# Side-chain swaps in a minibinder against a PqqD family chaperone

The target is a lasso peptide biosynthesis PqqD family chaperone from Streptomyces.

Target sequence: MTLKLRTGVSCADTEYGIALLDEDNGEYWELNPTGAQVLRSLLSGNTSEEAAQELSGACDVDAATAREDVQDLVEALDSSGLVER

Starting binder sequence: SIIFNIFLKKLEKFAEENPEEFEKLVNPTYKGLKGKDGGFQLKKVNLTEKLKKFIKKLANILIEEYGYSEKDASEIVPLVLYEVIKKLRAQQ

Backbone model:
């Protein structure tokens, strides 16, 4: 299962994180550094489990919390219309 | 690149002439998503119709006049927008 940006959504790496532009809906989104790391991992083709492992290794967060946080981020991106599978 | 700076200047001029179109981007009132302790924040700001139209115009110019693919234009436009927003936030 590979995550990608929906057609009409674009992003740019920023000093803070990731900026996303949804030109179809006229929406500008910002993702903080931790969320940007997860999104970059998923867009590169990593699974949610791999992204969670990277997150728990980079932050002082246990594996179960990291998995939940990754799942919550994916759900938020999906429900916001920013990504597709 | 020369093209990036041209488009950055176009959006900067638009922002100088239409500061109200950037008010929410510079002073956002976000509802936080989960991650107060988990570290994720995903925040949304709706663009005004005037700014939305101007951004679409910039993307079309990149494609139609400068020969960019849609993919390449989609990488430039959000970065130009981010840089202008960053500059405006720093002026406060």
């Amino acid at each position: 299962m590979t995550l990608k940006l929906r057609t009409g959504v674009s992003c740019a790496d920023t000093e803070y994180g990731i900026a996303l532009l949804d030109e179809d809906n006229g929406e500008y989104w910002e993702l903080n550094p931790t969320g940007a790391q997860v999104l970059r991992s998923l867009l590169s083709g990593n699974t949610s489990e791999e992204a969670a492992q990277e997150l728990s290794g980079a932050c002082d967060v246990d594996a179960a919390t990291a998995r939940e946080d990754v799942q919550d981020l994916v759900e938020a991106l999906d429900s916001s219309g920013l990504v597709e599978r | 690149s020369i093209i990036f700076n041209i488009f950055l200047k176009k959006l900067e001029k638009f922002a100088e002439e239409n500061p109200e179109e950037f008010e929410k981007l510079v002073n956002p009132t976000y509802k936080g998503l989960k991650g107060k302790d988990g570290g994720f924040q995903l925040k949304k700001v709706n663009l005004t119709e005037k700014l939305k139209k101007f951004i679409k115009k910039l993307a079309n110019i990149l494609i139609e006049e400068y020969g960019y693919s849609e993919k390449d234009a989609s990488e430039i436009v959000p970065l130009v927008l981010y840089e202008v927003i960053k500059k405006l936030r720093a002026q406060q």

All structures and binding effects here are computed predictions that only experiments could confirm.

1. The binder swap Leu81Val leaves computed binding about where it starts. From helix 4, either side chain rests against the target's Tyr28, so the shorter hydrophobic group seems sufficient. The starting sequence remains the working design, the one each new variant is built on and compared with.

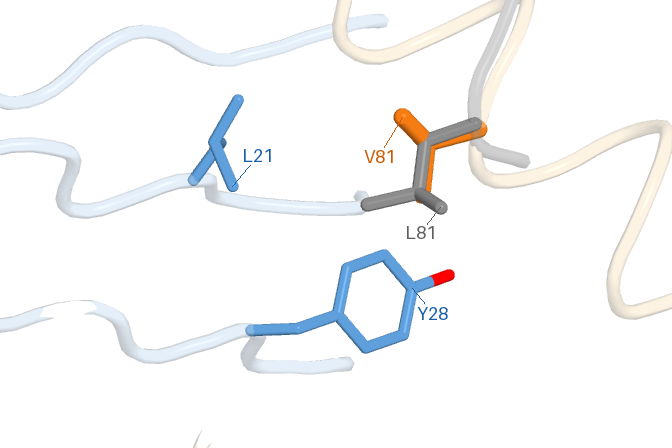
Leu81Val beside target Leu21 and Tyr28, with the old side chain gray, the new one orange and target residues blue. Dashes in these pictures mark polar contacts in a single prediction; the discussion ignores those that don't recur across predictions.

2. Gly39Tyr, in a binder loop, brings a predicted gain. The backbone keeps its hydrogen bond to target Asn32, while the new side chain reaches target Thr34, Cys59 and Val61. The benefit could come from added contact, or simply from replacing a flexible glycine with a residue that steadies the loop. Tyr39 joins the working design.

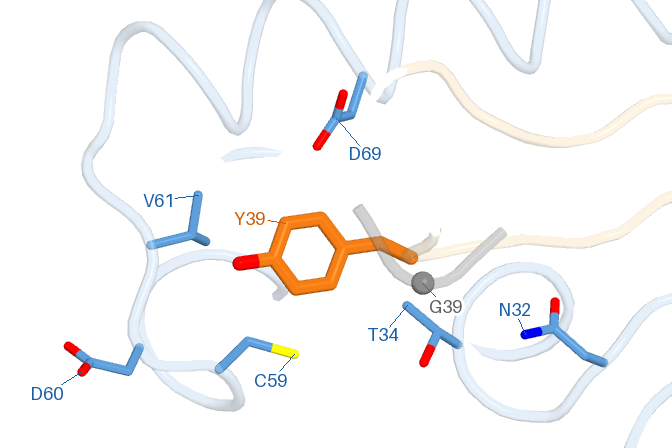
Gly39Tyr with target Asn32, Thr34, Cys59 and Val61.

3. With Lys36Leu, the ranking holds roughly steady. This loop position gives up a salt bridge to target Glu68 and instead lies against target Asp72 and Leu73. The exchange may be about even, and the swap is not kept.

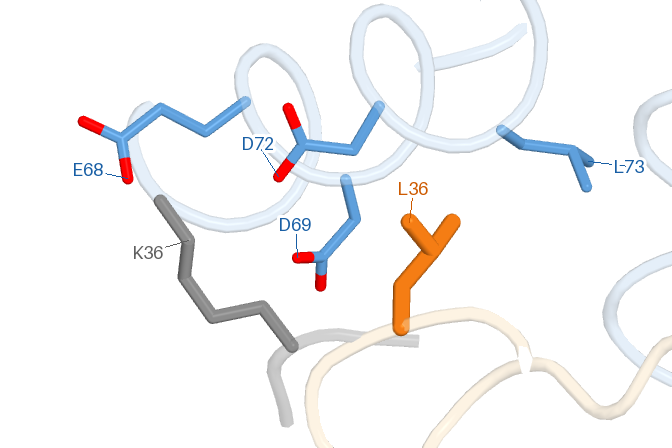
Lys36Leu near target Glu68, Asp72 and Leu73.

4. Ala59Lys and Pro78Ile come together, and computed binding goes up. In helix 3, where alanine has no lasting contact, Lys59 forms a salt bridge with target Glu23. In helix 4, Ile78 covers target Ser10, Cys11, Ala12 and Leu21, as proline does, and adds Ala19, although binder Ser74 loses a hydrogen bond to target Ser10. Charge pairing and fuller hydrophobic packing are both plausible causes, but their shares cannot be separated. Both swaps are carried forward.

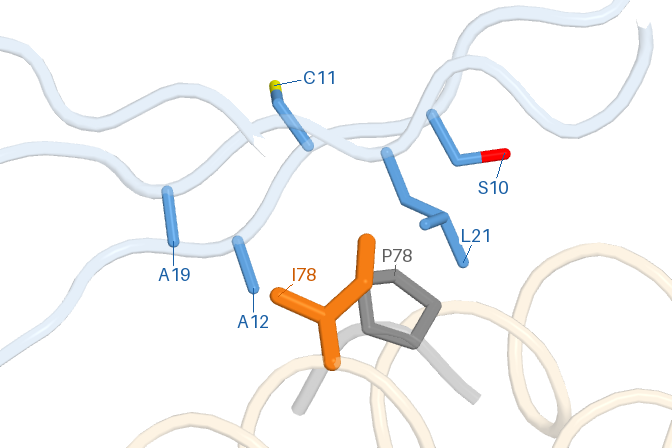
Pro78Ile with target Ser10, Cys11, Ala12, Ala19 and Leu21.

5. The predicted effect of Lys36Glu with Lys43Arg is neutral. Reversing the charge at loop position 36 removes the salt bridge to target Glu68. In strand 1, Arg43 retains the backbone hydrogen bond to target Glu30 and adds a salt bridge to it. The changes may cancel or may each matter little, and neither is kept.

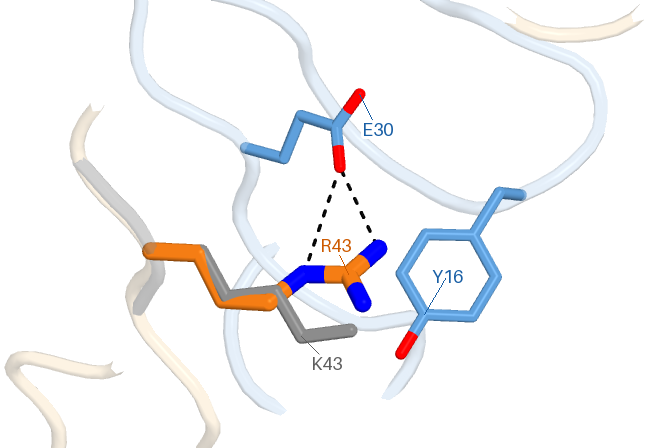
Lys43Arg beside target Tyr16 and Glu30.

6. Phe40Ile ranks about level with the working design. The loop's phenylalanine sits among target Thr34, Gly35, Val38, Leu55, Asp69 and Leu73, of which isoleucine reaches only Thr34, Gly35 and Leu73. Binder Tyr39 picks up contacts with target Thr34 and Leu55, perhaps making up the difference. Phe40 stays.

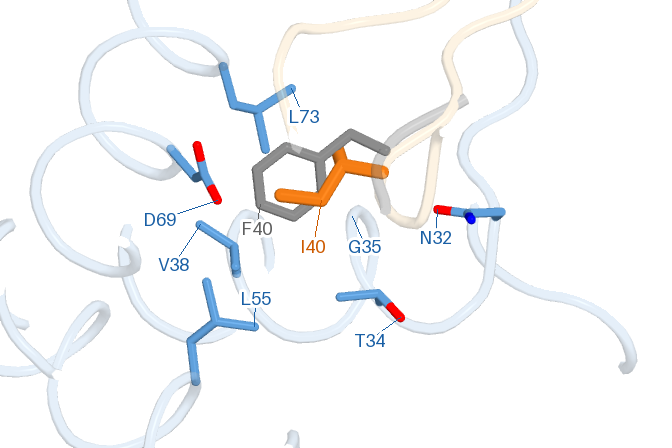
Phe40Ile among target Thr34, Gly35, Val38, Leu55 and Leu73.

7. Gly32Ile makes no appreciable difference to predicted binding. Neither residue at this loop position stays in contact with the target, so the added hydrophobic surface appears to have no partner. The swap is dropped.

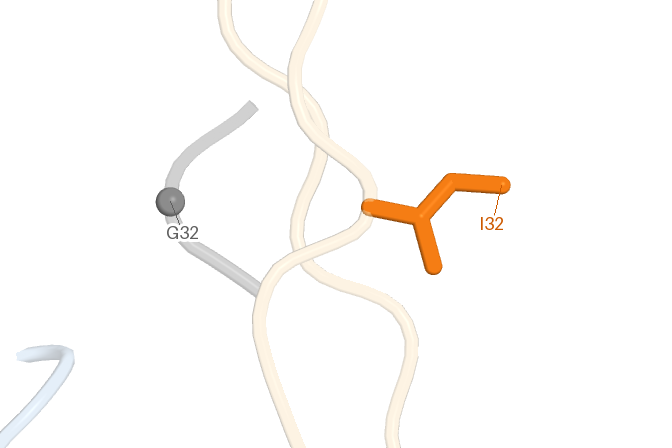
Gly32Ile, with the old binder overlaid on the new pose and no target residue near enough to draw.

8. The Tyr39Glu variant is about as likely to bind, by the model, as the working design. Glutamate loses the contact with target Val61 but preserves the backbone hydrogen bond to target Asn32. This suggests that the earlier gain owes more to replacing glycine than to the aromatic ring itself. Tyr39 is retained.

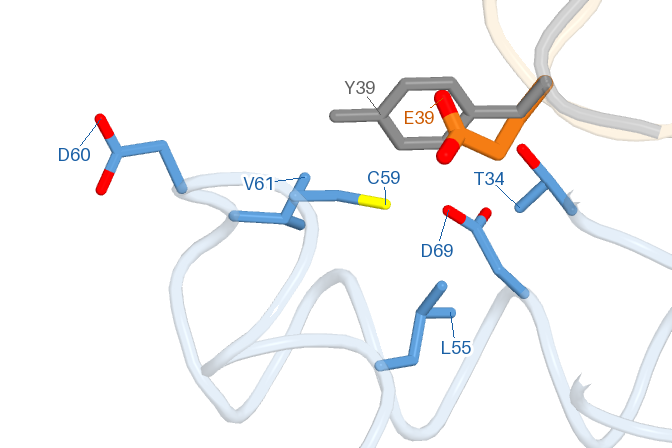
Tyr39Glu near target Thr34, Cys59 and Val61.

9. Pairing Phe40Val with Lys43His yields no clear predicted gain or loss. Valine keeps most of phenylalanine's neighbors but misses target Val38, and histidine adds a hydrogen bond to target Glu30. Elsewhere, binder Lys34 gains salt bridges to target Glu68 and Asp69, while binder Leu25 leaves target Tyr28. These shifts may balance, and neither swap is adopted.

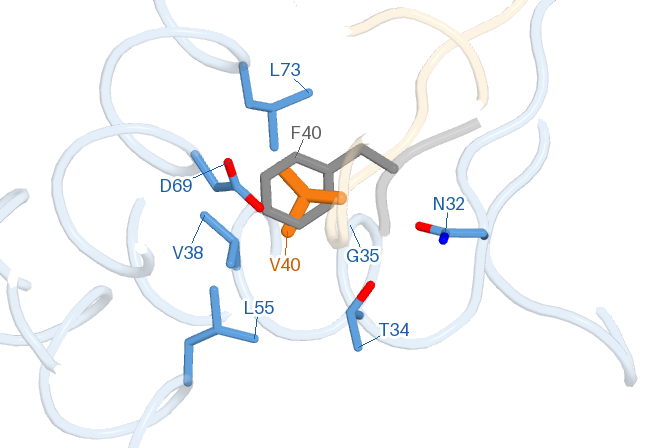
Phe40Val among target Thr34, Val38, Leu55 and Leu73.

10. After Lys36Asn, computed binding is essentially unchanged. Asparagine finds no regular partner to replace lysine's salt bridge with target Glu68, another sign that this loop's charge pair is dispensable. The working design keeps Lys36.

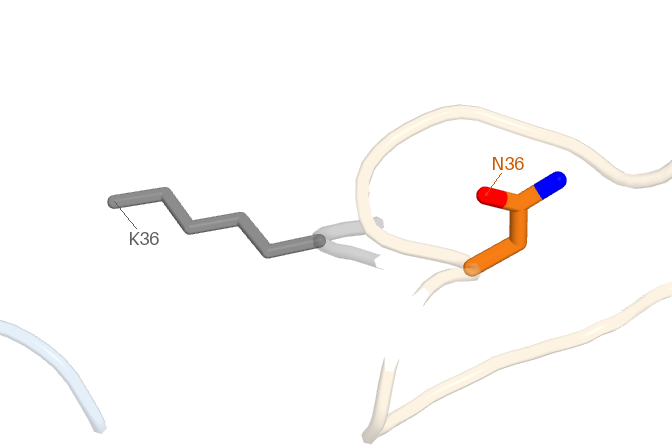
Lys36Asn, with the old binder superimposed on the new pose and no target residue within drawing range.

11. Phe40Ile returns alongside Gln41Glu, and the predicted effect is neutral. Isoleucine falls short of target Val38 and Leu55. Next along the loop, Glu41 makes the same backbone hydrogen bonds to target Asn32 as glutamine does, which may explain why the new charge is tolerated. Both swaps are set aside.

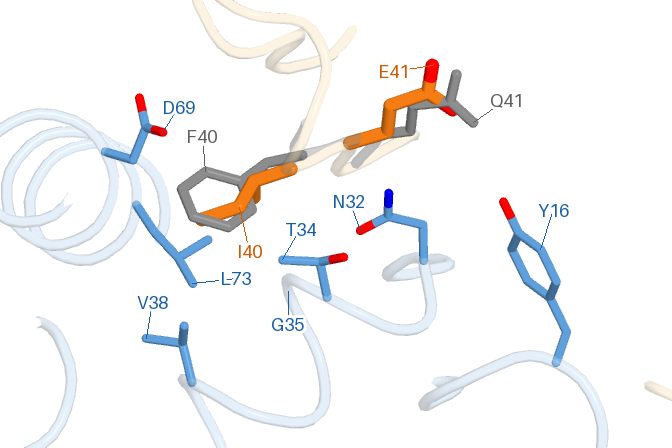
Phe40Ile and Gln41Glu with target Asn32, Thr34, Val38 and Leu73.

12. On its own, Lys43Arg hardly moves the ranking. Arginine again adds a salt bridge to target Glu30 on top of the backbone pairing. Such bridges often earn little, since both charges must shed water to form them, and that may apply here. Lys43 remains.

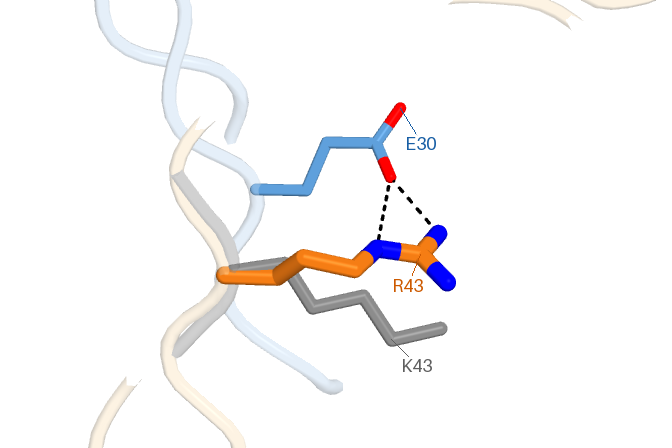
Lys43Arg next to target Glu30.

13. Leu47Asn produces a predicted loss. In the loop after strand 1, both residues touch target Gly26 and hydrogen-bond to its backbone, but only leucine also lies against target Tyr28. The smaller, polar asparagine is probably a poorer match for that aromatic surface. The working design keeps Leu47.

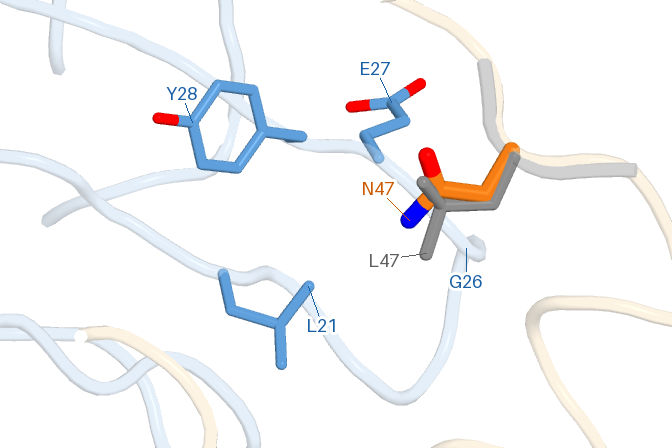
Leu47Asn with target Leu21, Gly26, Glu27 and Tyr28.

14. Computed binding stays level with Glu83Gln. The helix 4 glutamate sits near the similarly charged target Glu15, whereas glutamine hydrogen-bonds to it. The chemistry looks favorable, so the contacts do not explain the flat result. The swap is not carried forward.

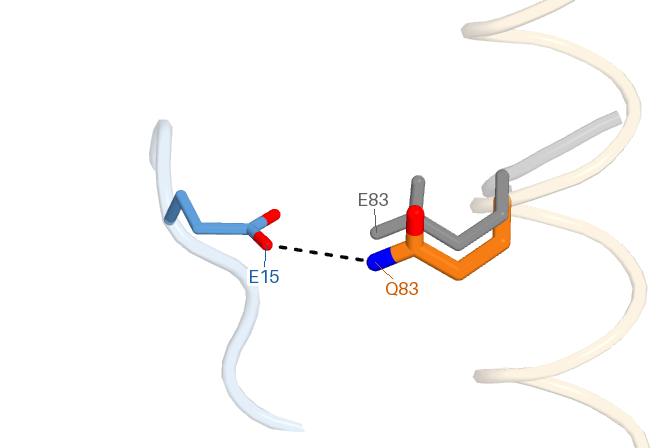
Glu83Gln beside target Glu15.

15. Lys34Arg has a neutral predicted effect. The loop keeps its positive charge, and neither side chain engages the target consistently in this comparison, so there seems little to gain or lose. Lys34 stays.

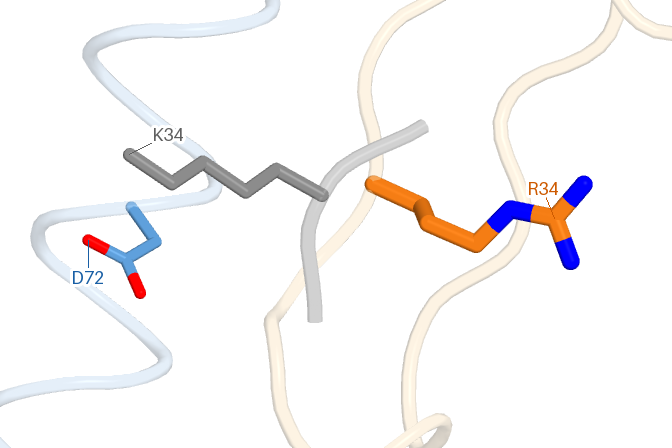
Lys34Arg near target Asp72.

16. The Leu79Val variant ranks alongside the working design. In helix 4, leucine rests on target Ala12, while valine only grazes Ala12 and its neighbor Asp13. Close packing at this spot appears to contribute little, and the swap is left out.

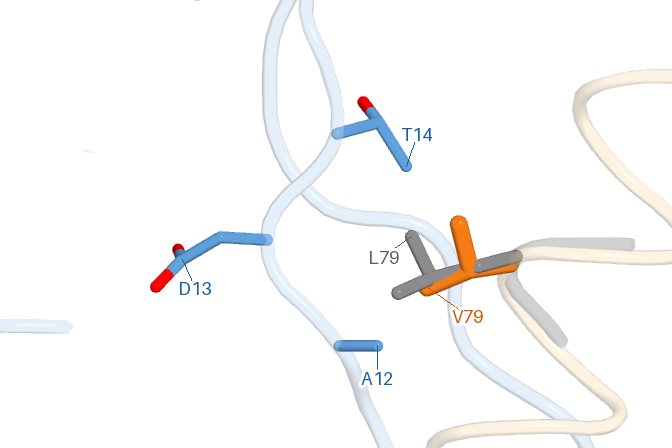
Leu79Val with target Ala12, Asp13 and Thr14.

17. Lys31Val makes the design more likely to bind, by the model. The loop's lysine only brushes target Trp29, whereas valine settles against it, and a compact hydrophobic group plausibly suits the indole ring better than a flexible, charged one. Nearby shifts may also count: binder Lys43 gains a salt bridge to target Glu30, and binder Val45 meets target Tyr28 as binder Leu25 leaves it. Val31 enters the working design.

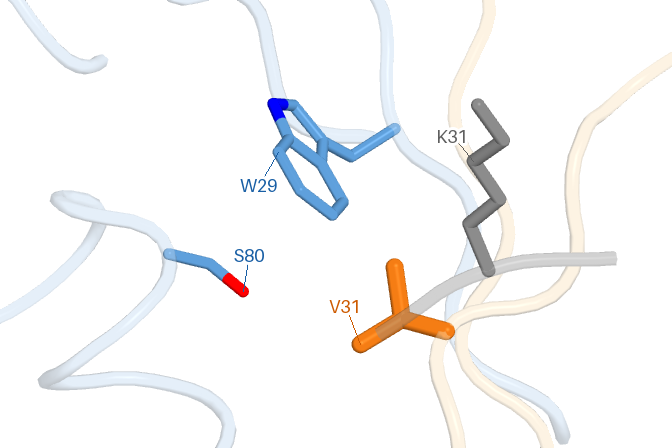
Lys31Val beside target Trp29 and Ser80.

18. Together, Phe40Ser and Val45Trp leave computed binding about the same. Serine gives up target Gly35, Val38 and Leu55 but hydrogen-bonds to target Asp69. In strand 1, tryptophan spreads across target Tyr28, Trp29 and Glu30, while binder Arg89 loses its salt bridge to that glutamate. One swap may offset the other, though neither is tested alone. Neither is kept.

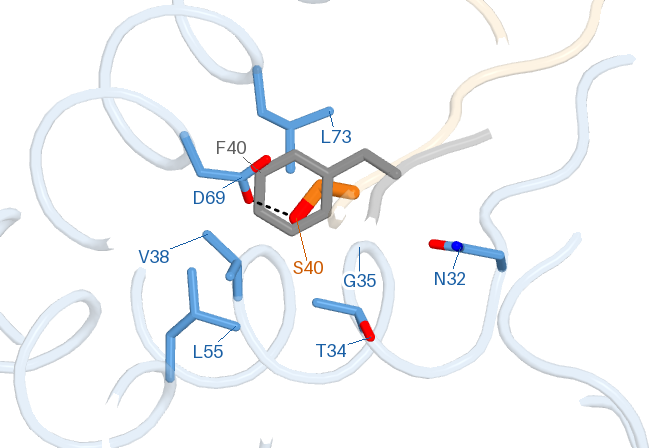
Phe40Ser among target Thr34, Val38, Leu55, Asp69 and Leu73.

19. Lys34Asn ranks neither clearly higher nor lower. Lysine's slight contact with target Asp72 disappears, as does the salt bridge between binder Lys43 and target Glu30. Neither interaction seems essential, and the working design is unchanged.

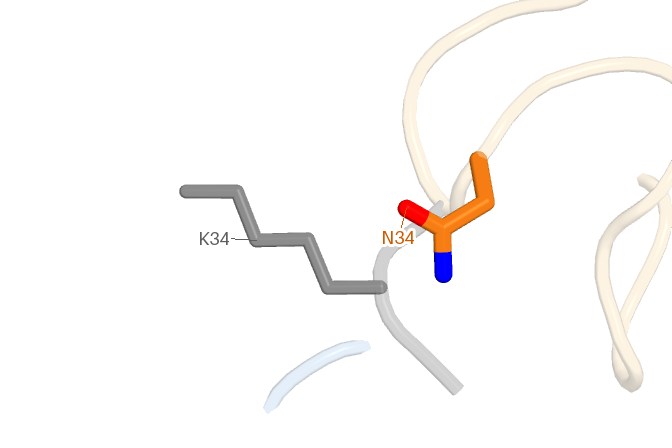
Lys34Asn, with the old binder placed over the new pose and no target residue close enough to show.

The best design overall is variant 17, which carries Lys31Val, Gly39Tyr, Ala59Lys and Pro78Ile. It ranks far higher than the start, and its interface is predicted with confidence.

Final binder sequence: SIIFNIFLKKLEKFAEENPEEFEKLVNPTYVGLKGKDGYFQLKKVNLTEKLKKFIKKLKNILIEEYGYSEKDASEIVILVLYEVIKKLRAQQ

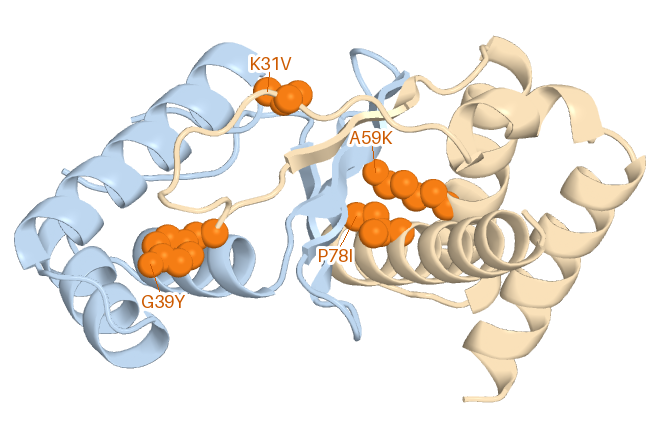
The final complex, with the target pale blue, the binder pale orange and side chains that differ from the start as orange spheres.

The predictions favor a binder whose residues 41, 43, 45 and 47 pair backbone to backbone with target Asn32, Glu30, Tyr28 and Gly26, with hydrophobic side chains around that pairing. Valine at binder position 31 suits target Trp29, and leucine is preferred to asparagine at 47, near target Tyr28. Binder Leu42 and Ile85 also meet these aromatic residues, but are never varied. Position 39 does better with a side chain, whether tyrosine or glutamate. Lysine at 59 facing target Glu23 and isoleucine at 78 against target Ala12, Ala19 and Leu21 are favored as a pair.

Binder Phe40 makes broad contact with the target's helices, yet variants with smaller residues there rank similarly, as do those with valine at 79 or 81. Adjusting charge or polar contacts at binder positions 34, 36, 43 and 83 offers no predicted gain. The choices to avoid, by the model, are asparagine at 47, glycine at 39, lysine at 31, and alanine at 59 combined with proline at 78.